How can a binder grip a β-sheet surface where nonpolar side chains lie among polar and charged ones? It has to cover the greasy parts without leaving buried polar groups short of hydrogen-bond partners. That was the problem posed by this site on a DUF3876 domain-containing protein from Bacteroidales, and the binder was a 122-residue nanobody.

Target sequence: MKRKINHPNTPRLMKRIKKDYLFFNLFSIVGTWESINLNPTVIIYRNDKEYLLSIIYVSETTKQASPATYEIQQDGSQYFIATASKRLYVDYDSAKDVLSISSLGDYLRN

Starting nanobody: DVQLVESGGGLVQPGGSLRLSCAASGFTISNYFVGWFRQAPGKEREFIGAILVRAGAAFYAVSVKGRFTISRDNSKNTLYLQMNSLRPEDTAVYYCAAWELVPNEQTTNPYWGQGTLVTVSS

Co-folded model of the target and the binder:
């Protein structure tokens, strides 16, 4: 029995294929980003040849700042930062100007 | 030998303005996250704003947003805090602090300045 599959030319599949070819450039996400999930402020910037992501934690109780900085790296077609415990993937929706970082959720440009 | 020196504090009337300076020596501020903090009498030290110097990206506590502005002069290795529309509750000792940002390394303790007193009073 021959199983039917969706051809690449179907409207839904063609849409996905075209999106998979379009990577955002890291310069598009340079800036200051505020979480919609009450996570710390994120700042993305260029340092010579590299793009860095700094997470700025400001404790509500101690009022102290504690920045953590990561190099944005690439794994195939995806960008990520490597924390001590796991990789957090960095994605960007250019139409909505929304940054997404794995479990940290969505960010709006400040 | 890392050093931060604040200056520019003084007495100012409510509604007035004052500009503080934070001069750095022993390091170049471009690779640093540099922030302003204040401590009012009898209170805990409070974060008021910071800048990621290389990115030129500044952000502020809600209590001062719209009234205070952080800027820098890389040629003088100096950070500035412009304070406008000052209120009596802005009375405090103002400190700058700097964190070296090393990618993928544990953040160390910051360097602190000695503080400069700002008094807002009639």
């Amino acid at each position: 029995m021959k199983r039917k599959i969706n051809h690449p030319n179907t409207p839904r599949l063609m849409k996905r294929i075209k999106k998979d070819y379009l990577f955002f450039n890291l310069f598009s996400i340079v800036g200051t980003w505020e979480s919609i999930n009450l996570n710390p402020t994120v700042i993305i910037y260029r340092n010579d040849k590299e793009y860095l992501l700094s997470i700025i934690y400001v404790s509500e109780t101690t009022k102290q700042a504690s920045p953590a900085t990561y190099e944005i790296q690439q794994d195939g077609s995806q960008y990520f930062i490597a924390t001590a415990s796991k990789r957090l993937y960095v994605d960007y929706d250019s139409a909505k100007d929304v940054l997404s970082i794995s479990s940290l959720g969505d960010y709006l440009r400040n | 030998d890392v050093q931060l020196v604040e200056s520019g504090g003084g007495l100012v009337q409510p509604g007035g303005s004052l500009r503080l300076s934070c001069a750095a020596s022993g390091f170049t501020i471009s690779n640093y996250f540099v922030g302003w903090f204040r401590q009012a009498p009898g209170k805990e030290r409070e974060f008021i704003g910071a800048i990621l110097v290389r990115a030129g990206a500044a952000f502020y506590a809600v209590s001062v947003k719209g009234r205070f502005t952080i800027s820098r002069d890389n040629s003088k290795n100096t950070l500035y805090l412009q304070m406008n529309s000052l209120r009596p509750e802005d009375t405090a000792v103002y400190y700058c602090a700097a964190w070296e940002l090393v990618p993928n390394e544990q953040t160390t303790n910051p360097y602190w300045g000695q503080g400069t007193l700002v008094t807002v009073s009639s």

All structures and binding effects here were predicted by computation, and none was measured. Numbering is sequential along each chain and follows no antibody scheme.

At the start, the binder's CDR2 loop lay against target Ile43, Tyr45 and Asn47. Binder Phe33 in CDR1 and Trp99 in CDR3 met target Ala65 and Pro67, while more of CDR3 reached target Leu52 and Thr69.

Variant 1 introduced A57F and T107V, and the result was a predicted decline in binding. Binder Ala57 in CDR2 had rested on target Ile43, and Thr107 in CDR3 had touched target Pro67 and hydrogen-bonded to its backbone. The variant could not be placed reliably. Crowding by phenylalanine or loss of the threonine hydroxyl could have been responsible.

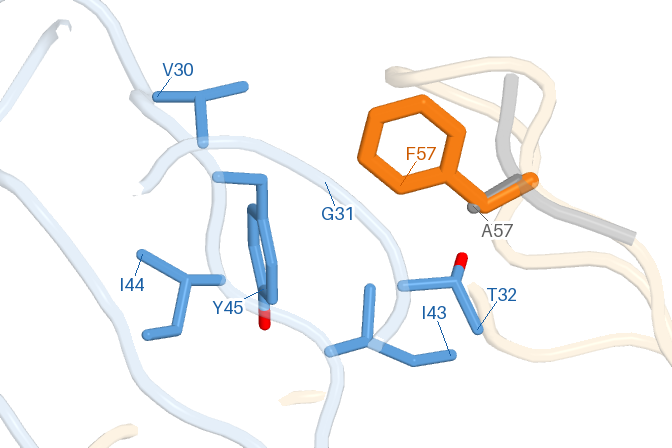
A57F near target Thr32, Ile43 and Tyr45, with the old side chain gray, the new one orange and target residues blue. These views use one predicted model apiece and draw its polar contacts as dashes; the text goes by what most predictions agree on, which may be fewer bonds.

Introducing N104D in variant 2 was predicted to lower binding. Binder Asn104 in CDR3 had shared a backbone hydrogen bond with target Thr69. Aspartate could in principle keep that bond, so its charge may have been the trouble, with target Glu71 nearby, but the pose was too uncertain to tell.

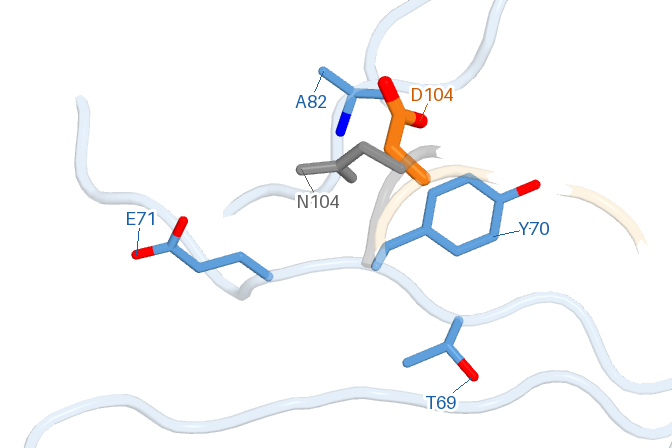
N104D beside target Thr69, Tyr70, Glu71 and Ala82.

For P103N, variant 3, the model expected binding to fall. Binder Pro103 in CDR3 had sat against target Leu52, and no dependable pose emerged with asparagine. A polar, more flexible residue was probably a poor substitute for a ring that offers nonpolar surface and restrains the loop.

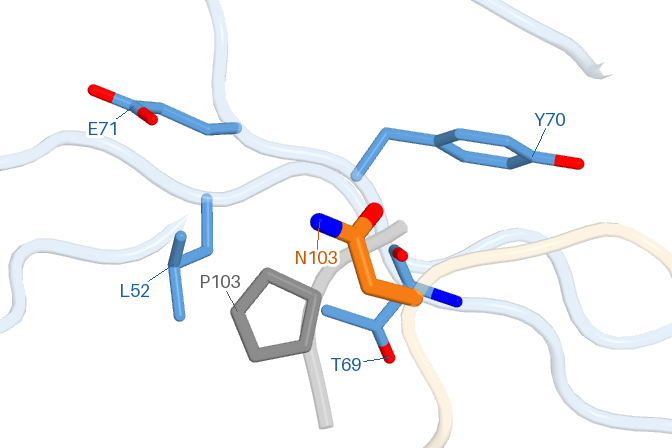
P103N with target Leu52, Thr69, Tyr70 and Glu71.

With F33W in CDR1, variant 4 was expected to bind about as tightly as the start. The larger ring kept target Ile56 and Pro67 but traded Ala65 for Ser54. Elsewhere, gains included a backbone hydrogen bond between binder Glu105 and target Thr69, while target Pro67 lost its contact with binder Leu101 and its hydrogen bond from Thr107. These shifts seemed to cancel, and Phe33 was retained.

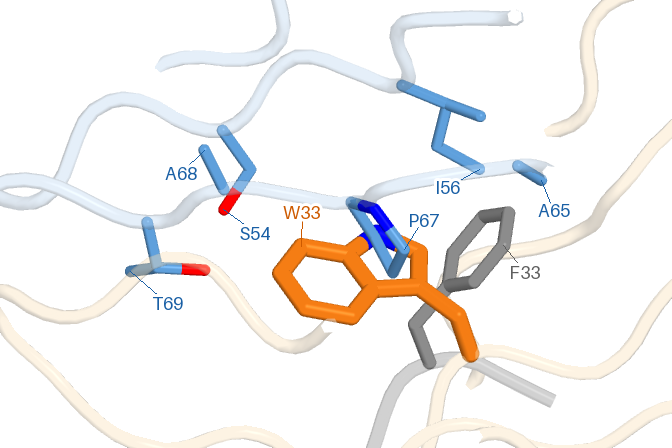
F33W among target Ser54, Ile56, Ala65 and Pro67.

In variant 5, L52W and N104Y within the binding loops strongly disfavored predicted binding. Binder Leu52 had lain across target Ile43 and Tyr45, and binder Asn104 had bonded to target Thr69. The new complex was poorly defined. Either large ring might have outgrown its space, but their effects could not be separated.

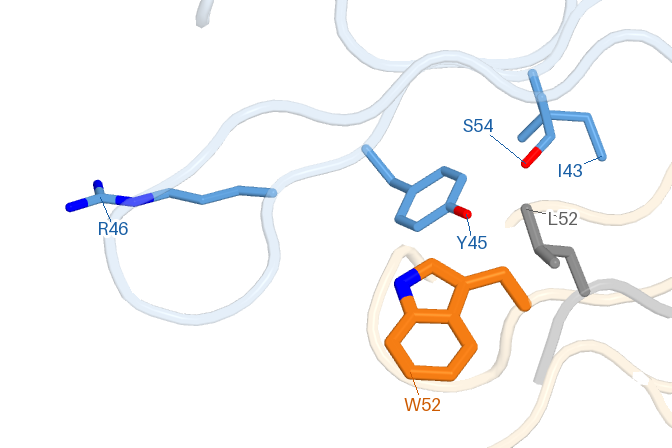
Binder change L52W near target Ile43, Tyr45, Arg46 and Ser54.

Scoring T107Q, variant 6, suggested poorer binding in the model, with no trustworthy pose. Glutamine can donate a hydrogen bond, but its longer, floppier side chain may not have reproduced the short link from binder Thr107 to the backbone of target Pro67.

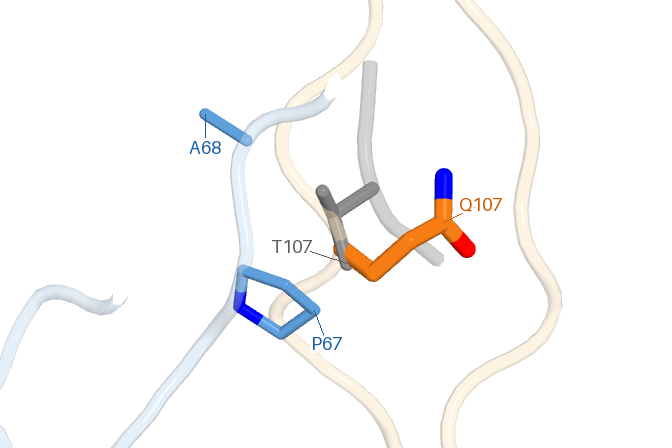
T107Q beside target Pro67 and Ala68.

Variant 7 combined P103A with N104W, and what followed was a drop in predicted binding. The original CDR3 pair had engaged target Leu52 and Thr69, whereas the replacements could not be located with confidence. Losing the proline ring, adding a bulky indole, or both may have unsettled the loop. The starting nanobody remained the best design so far.

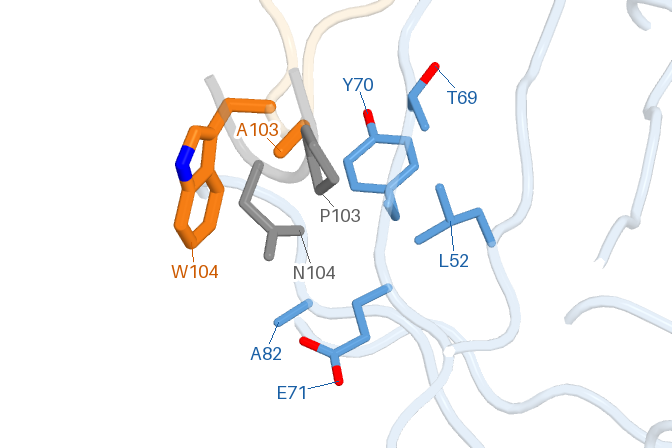
P103A and N104W with target Leu52, Thr69, Glu71 and Ala82.

Introducing R54I and E105K in variant 8 was predicted to raise binding. In CDR2, Arg54 had touched and hydrogen-bonded to target Asn47. Ile54 gave up the bond but lay against both Asn47 and Tyr45, whose ring suits a nonpolar neighbor. In CDR3, Glu105 had lacked a lasting contact, while Lys105 paired its backbone with that of target Thr69.

Binder Trp99 and Gln106 also gained hydrogen bonds to the backbones of target Ala65 and Ser66, respectively, and Gln106 reached target Tyr57, although binder Thr107 lost its side-chain bond to target Pro67. Neither change could be credited alone, and both were carried forward.

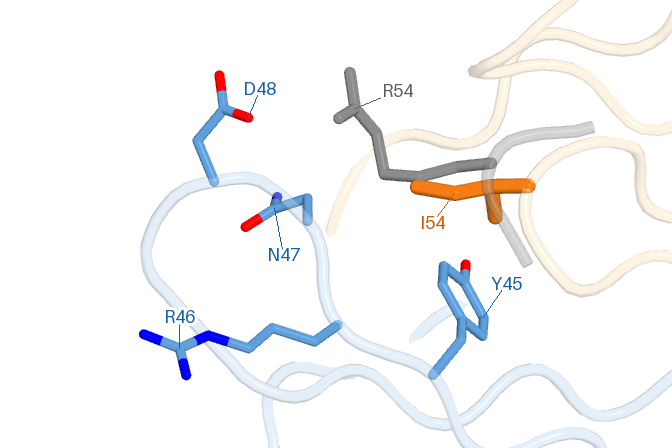
R54I near target Tyr45, Arg46, Asn47 and Asp48.

For I29L, variant 9, the model expected binding to rise further. Neither side chain at this CDR1 position made steady contact with the target, and a hydrogen bond from the backbone of binder Thr107 to target Ser66 disappeared. The contacts did not explain the gain. Leu29 joined Ile54 and Lys105 in the best design so far.

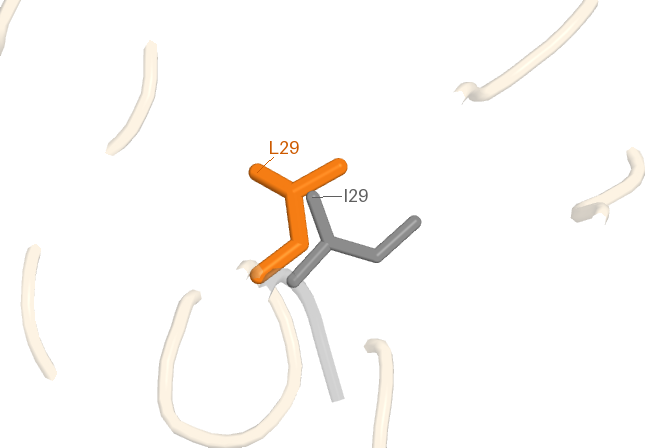
I29L, with no target residue close enough to be drawn.

With N31S, variant 10 was expected to bind less tightly than variant 9. Neither asparagine nor the shorter serine engaged the target consistently from this CDR1 position, so the contacts offered no reason for the loss.

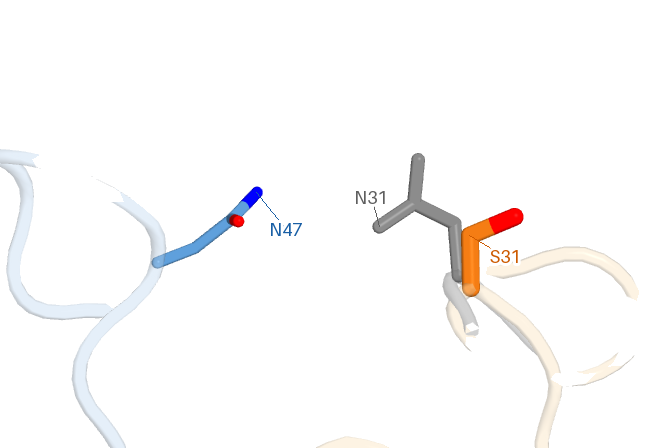
N31S with target Asn47.

In variant 11, P110S within CDR3 disfavored modelled binding. Both residues only grazed target Gln64, and binder Thr107 recovered its backbone hydrogen bond to target Ser66. The proline may have mattered more for stiffening the base of the loop than for touching the target, and it stayed.

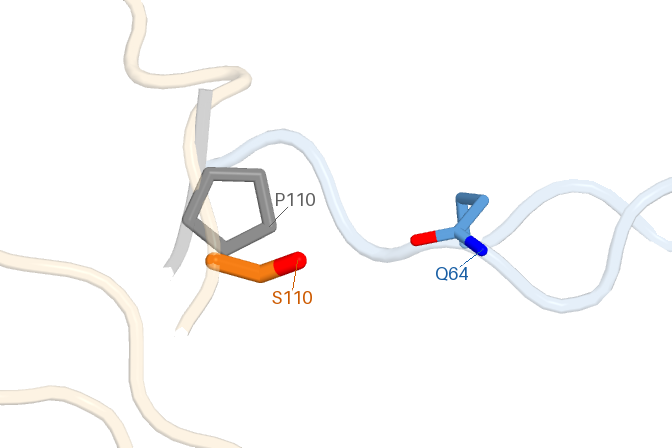
P110S beside target Gln64.

Scoring F33R, variant 12, suggested far poorer predicted binding. Binder Phe33 had covered target Ile56, Ala65 and Pro67, and the arginine variant found no reliable placement. Since tryptophan had been tolerated here earlier, the likely problem was putting a charge on a nonpolar patch that suited an aromatic ring.

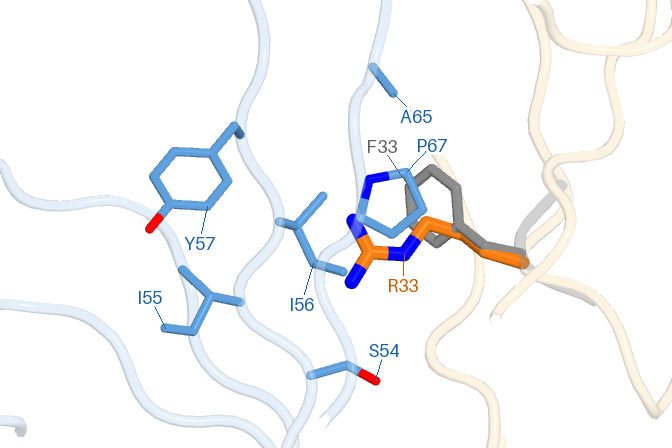
F33R laid onto the earlier design's pose, near target Ile56, Ala65 and Pro67.

Variant 13 brought in A55V and K105I, giving a decline in computed binding. Binder Ala55 in CDR2 had fitted against target Tyr45, which the larger valine only brushed. Ile105 kept the backbone bond to target Thr69, and binder Trp112 picked up target Gln64. A poorer fit at position 55 was plausible, though losing the lysine could also have contributed.

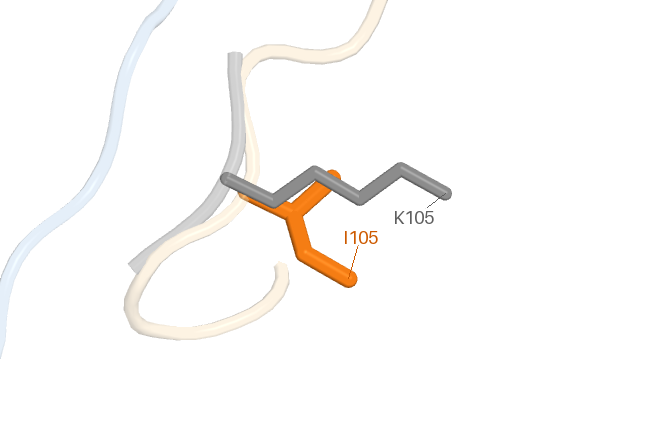
K105I, with no target residue near enough to be shown.

Introducing L101W in variant 14 was predicted to lower binding sharply. Binder Leu101 in CDR3 had leaned on target Pro67, and with tryptophan the pose became uncertain. Both side chains are hydrophobic, which pointed to the size and shape of the indole as the probable obstacle.

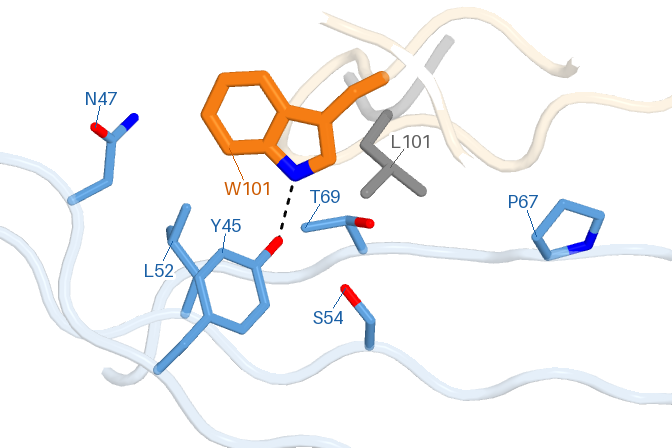
L101W among target Tyr45, Leu52, Pro67 and Thr69.

For P103G, variant 15, the model expected binding to fall steeply. Glycine lost the proline's contact with target Leu52 and merely skimmed target Thr69, while binder Phe33 parted from target Ala65. Removing the side chain and freeing the backbone probably cost both packing and loop order.

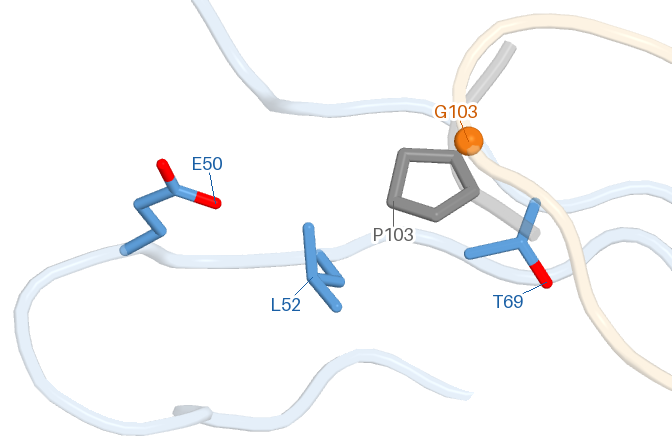
P103G near target Glu50, Leu52 and Thr69.

With P103A alone, variant 16 was expected to bind less tightly than variant 9, though the penalty was smaller than for glycine. Alanine made only glancing contact with target Leu52 and Thr69. Binder Phe59 lost target Ile56, and binder Trp112 gained target Gln64. A methyl group appeared to replace only part of the proline's bulk and restraint.

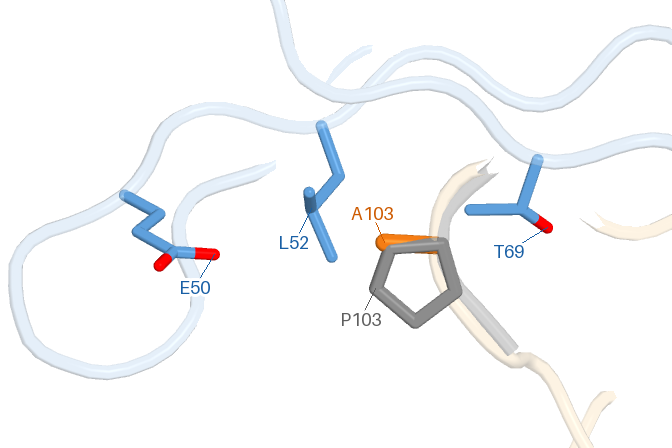
P103A near target Glu50, Leu52 and Thr69.

In variant 17, N31T and L101I within the binding loops disfavored predicted binding. Binder position 31 still had no stable target partner. Ile101 kept target Pro67 and added Thr69, but binder Phe59 came away from target Ile43. Branching nearer the backbone may have shifted the fit, yet N31S had hurt by itself, so the isoleucine could not be singled out.

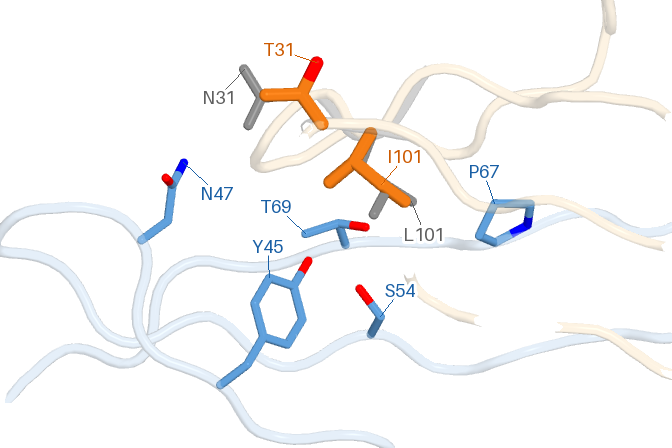
L101I and N31T with target Tyr45, Asn47, Pro67 and Thr69.

Scoring Q106V with T107Y, variant 18, suggested much poorer binding in the model. Binder Gln106 had contacted target Tyr57 and Ala68 and hydrogen-bonded to the backbone of Ser66. Valine, short and nonpolar, kept only Ala68. Binder Thr107 had shared a backbone hydrogen bond with target Pro67, which tyrosine scarcely reached. Together the changes seemed to loosen CDR3 from the target strand, and variant 9 remained the best design so far.

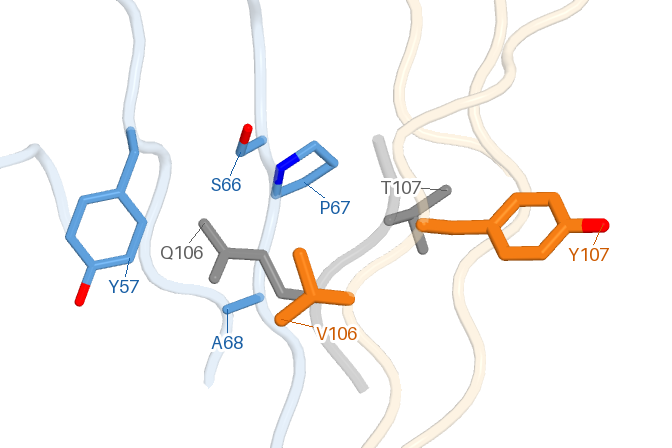
Q106V and T107Y beside target Tyr57, Ser66, Pro67 and Ala68.

Variant 19 introduced W99E, and the result was a large improvement in predicted binding. Binder Trp99 in CDR3 had spanned target Gln64, Ala65 and Pro67 and hydrogen-bonded to the Ala65 backbone. Glutamate retained only Pro67, but binder Leu101 now reached target Tyr45, and binder Pro103 reached target Glu71. No salt bridge appeared for Glu99. Removing the indole may have let the loop settle more closely, although the contacts only partly explained so large a gain. The change was kept.

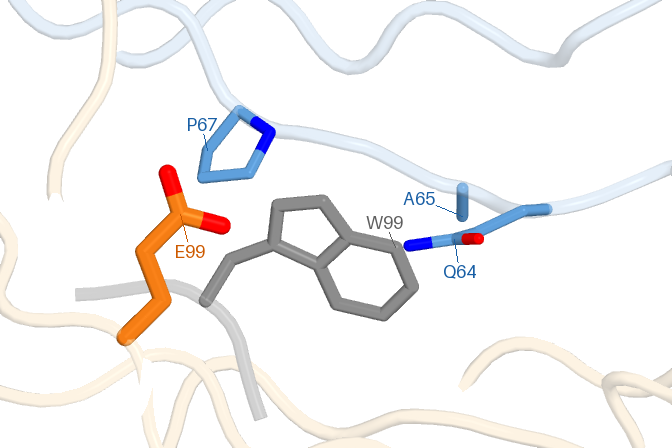
W99E beside target Gln64, Ala65 and Pro67.

Variant 19 was the best design overall. It carried I29L, R54I, W99E and E105K, ranked far above the start and had a confidently predicted interface.

Final sequence: DVQLVESGGGLVQPGGSLRLSCAASGFTLSNYFVGWFRQAPGKEREFIGAILVIAGAAFYAVSVKGRFTISRDNSKNTLYLQMNSLRPEDTAVYYCAAEELVPNKQTTNPYWGQGTLVTVSS

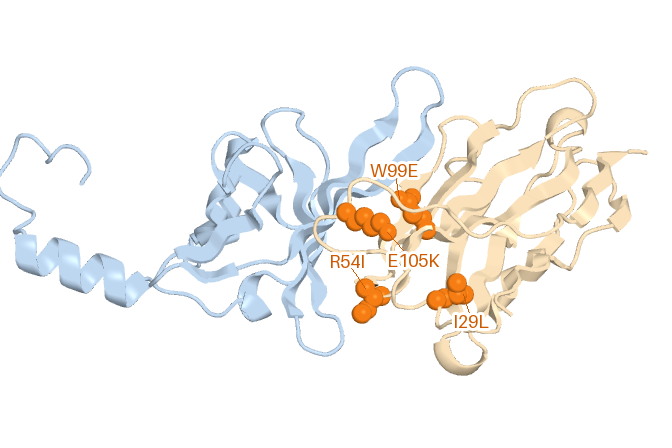
The whole final complex, with the target pale blue, the binder pale orange and side chains that differ from the start as orange spheres.

The predictions favored a binder that covered this sheet with closely fitting nonpolar side chains. Binder position 33 suited an aromatic ring over target Ile56 and Pro67. Binder Leu52, Ile54, Ala57 and Phe59 covered the area around target Ile43 and Tyr45, while framework Phe37 and Phe47, never varied, met the target stretch from Lys63 to Ala65.

In CDR3, the predictions favored glutamate over tryptophan at 99, leucine at 101, proline at 103 and 110, and asparagine at 104, which bonded to the backbones of target Thr69 and Ala82. They also supported keeping binder Lys105, Gln106 and Thr107, though the first two were varied only in pairs, and Leu29 and Asn31, for reasons the contacts did not reveal. They argued against a positive charge at 33, a negative one at 104, a bulky ring at 101, more flexible replacements for the prolines, and changes that cost the 106–107 segment its hydrogen bonds to the target strand.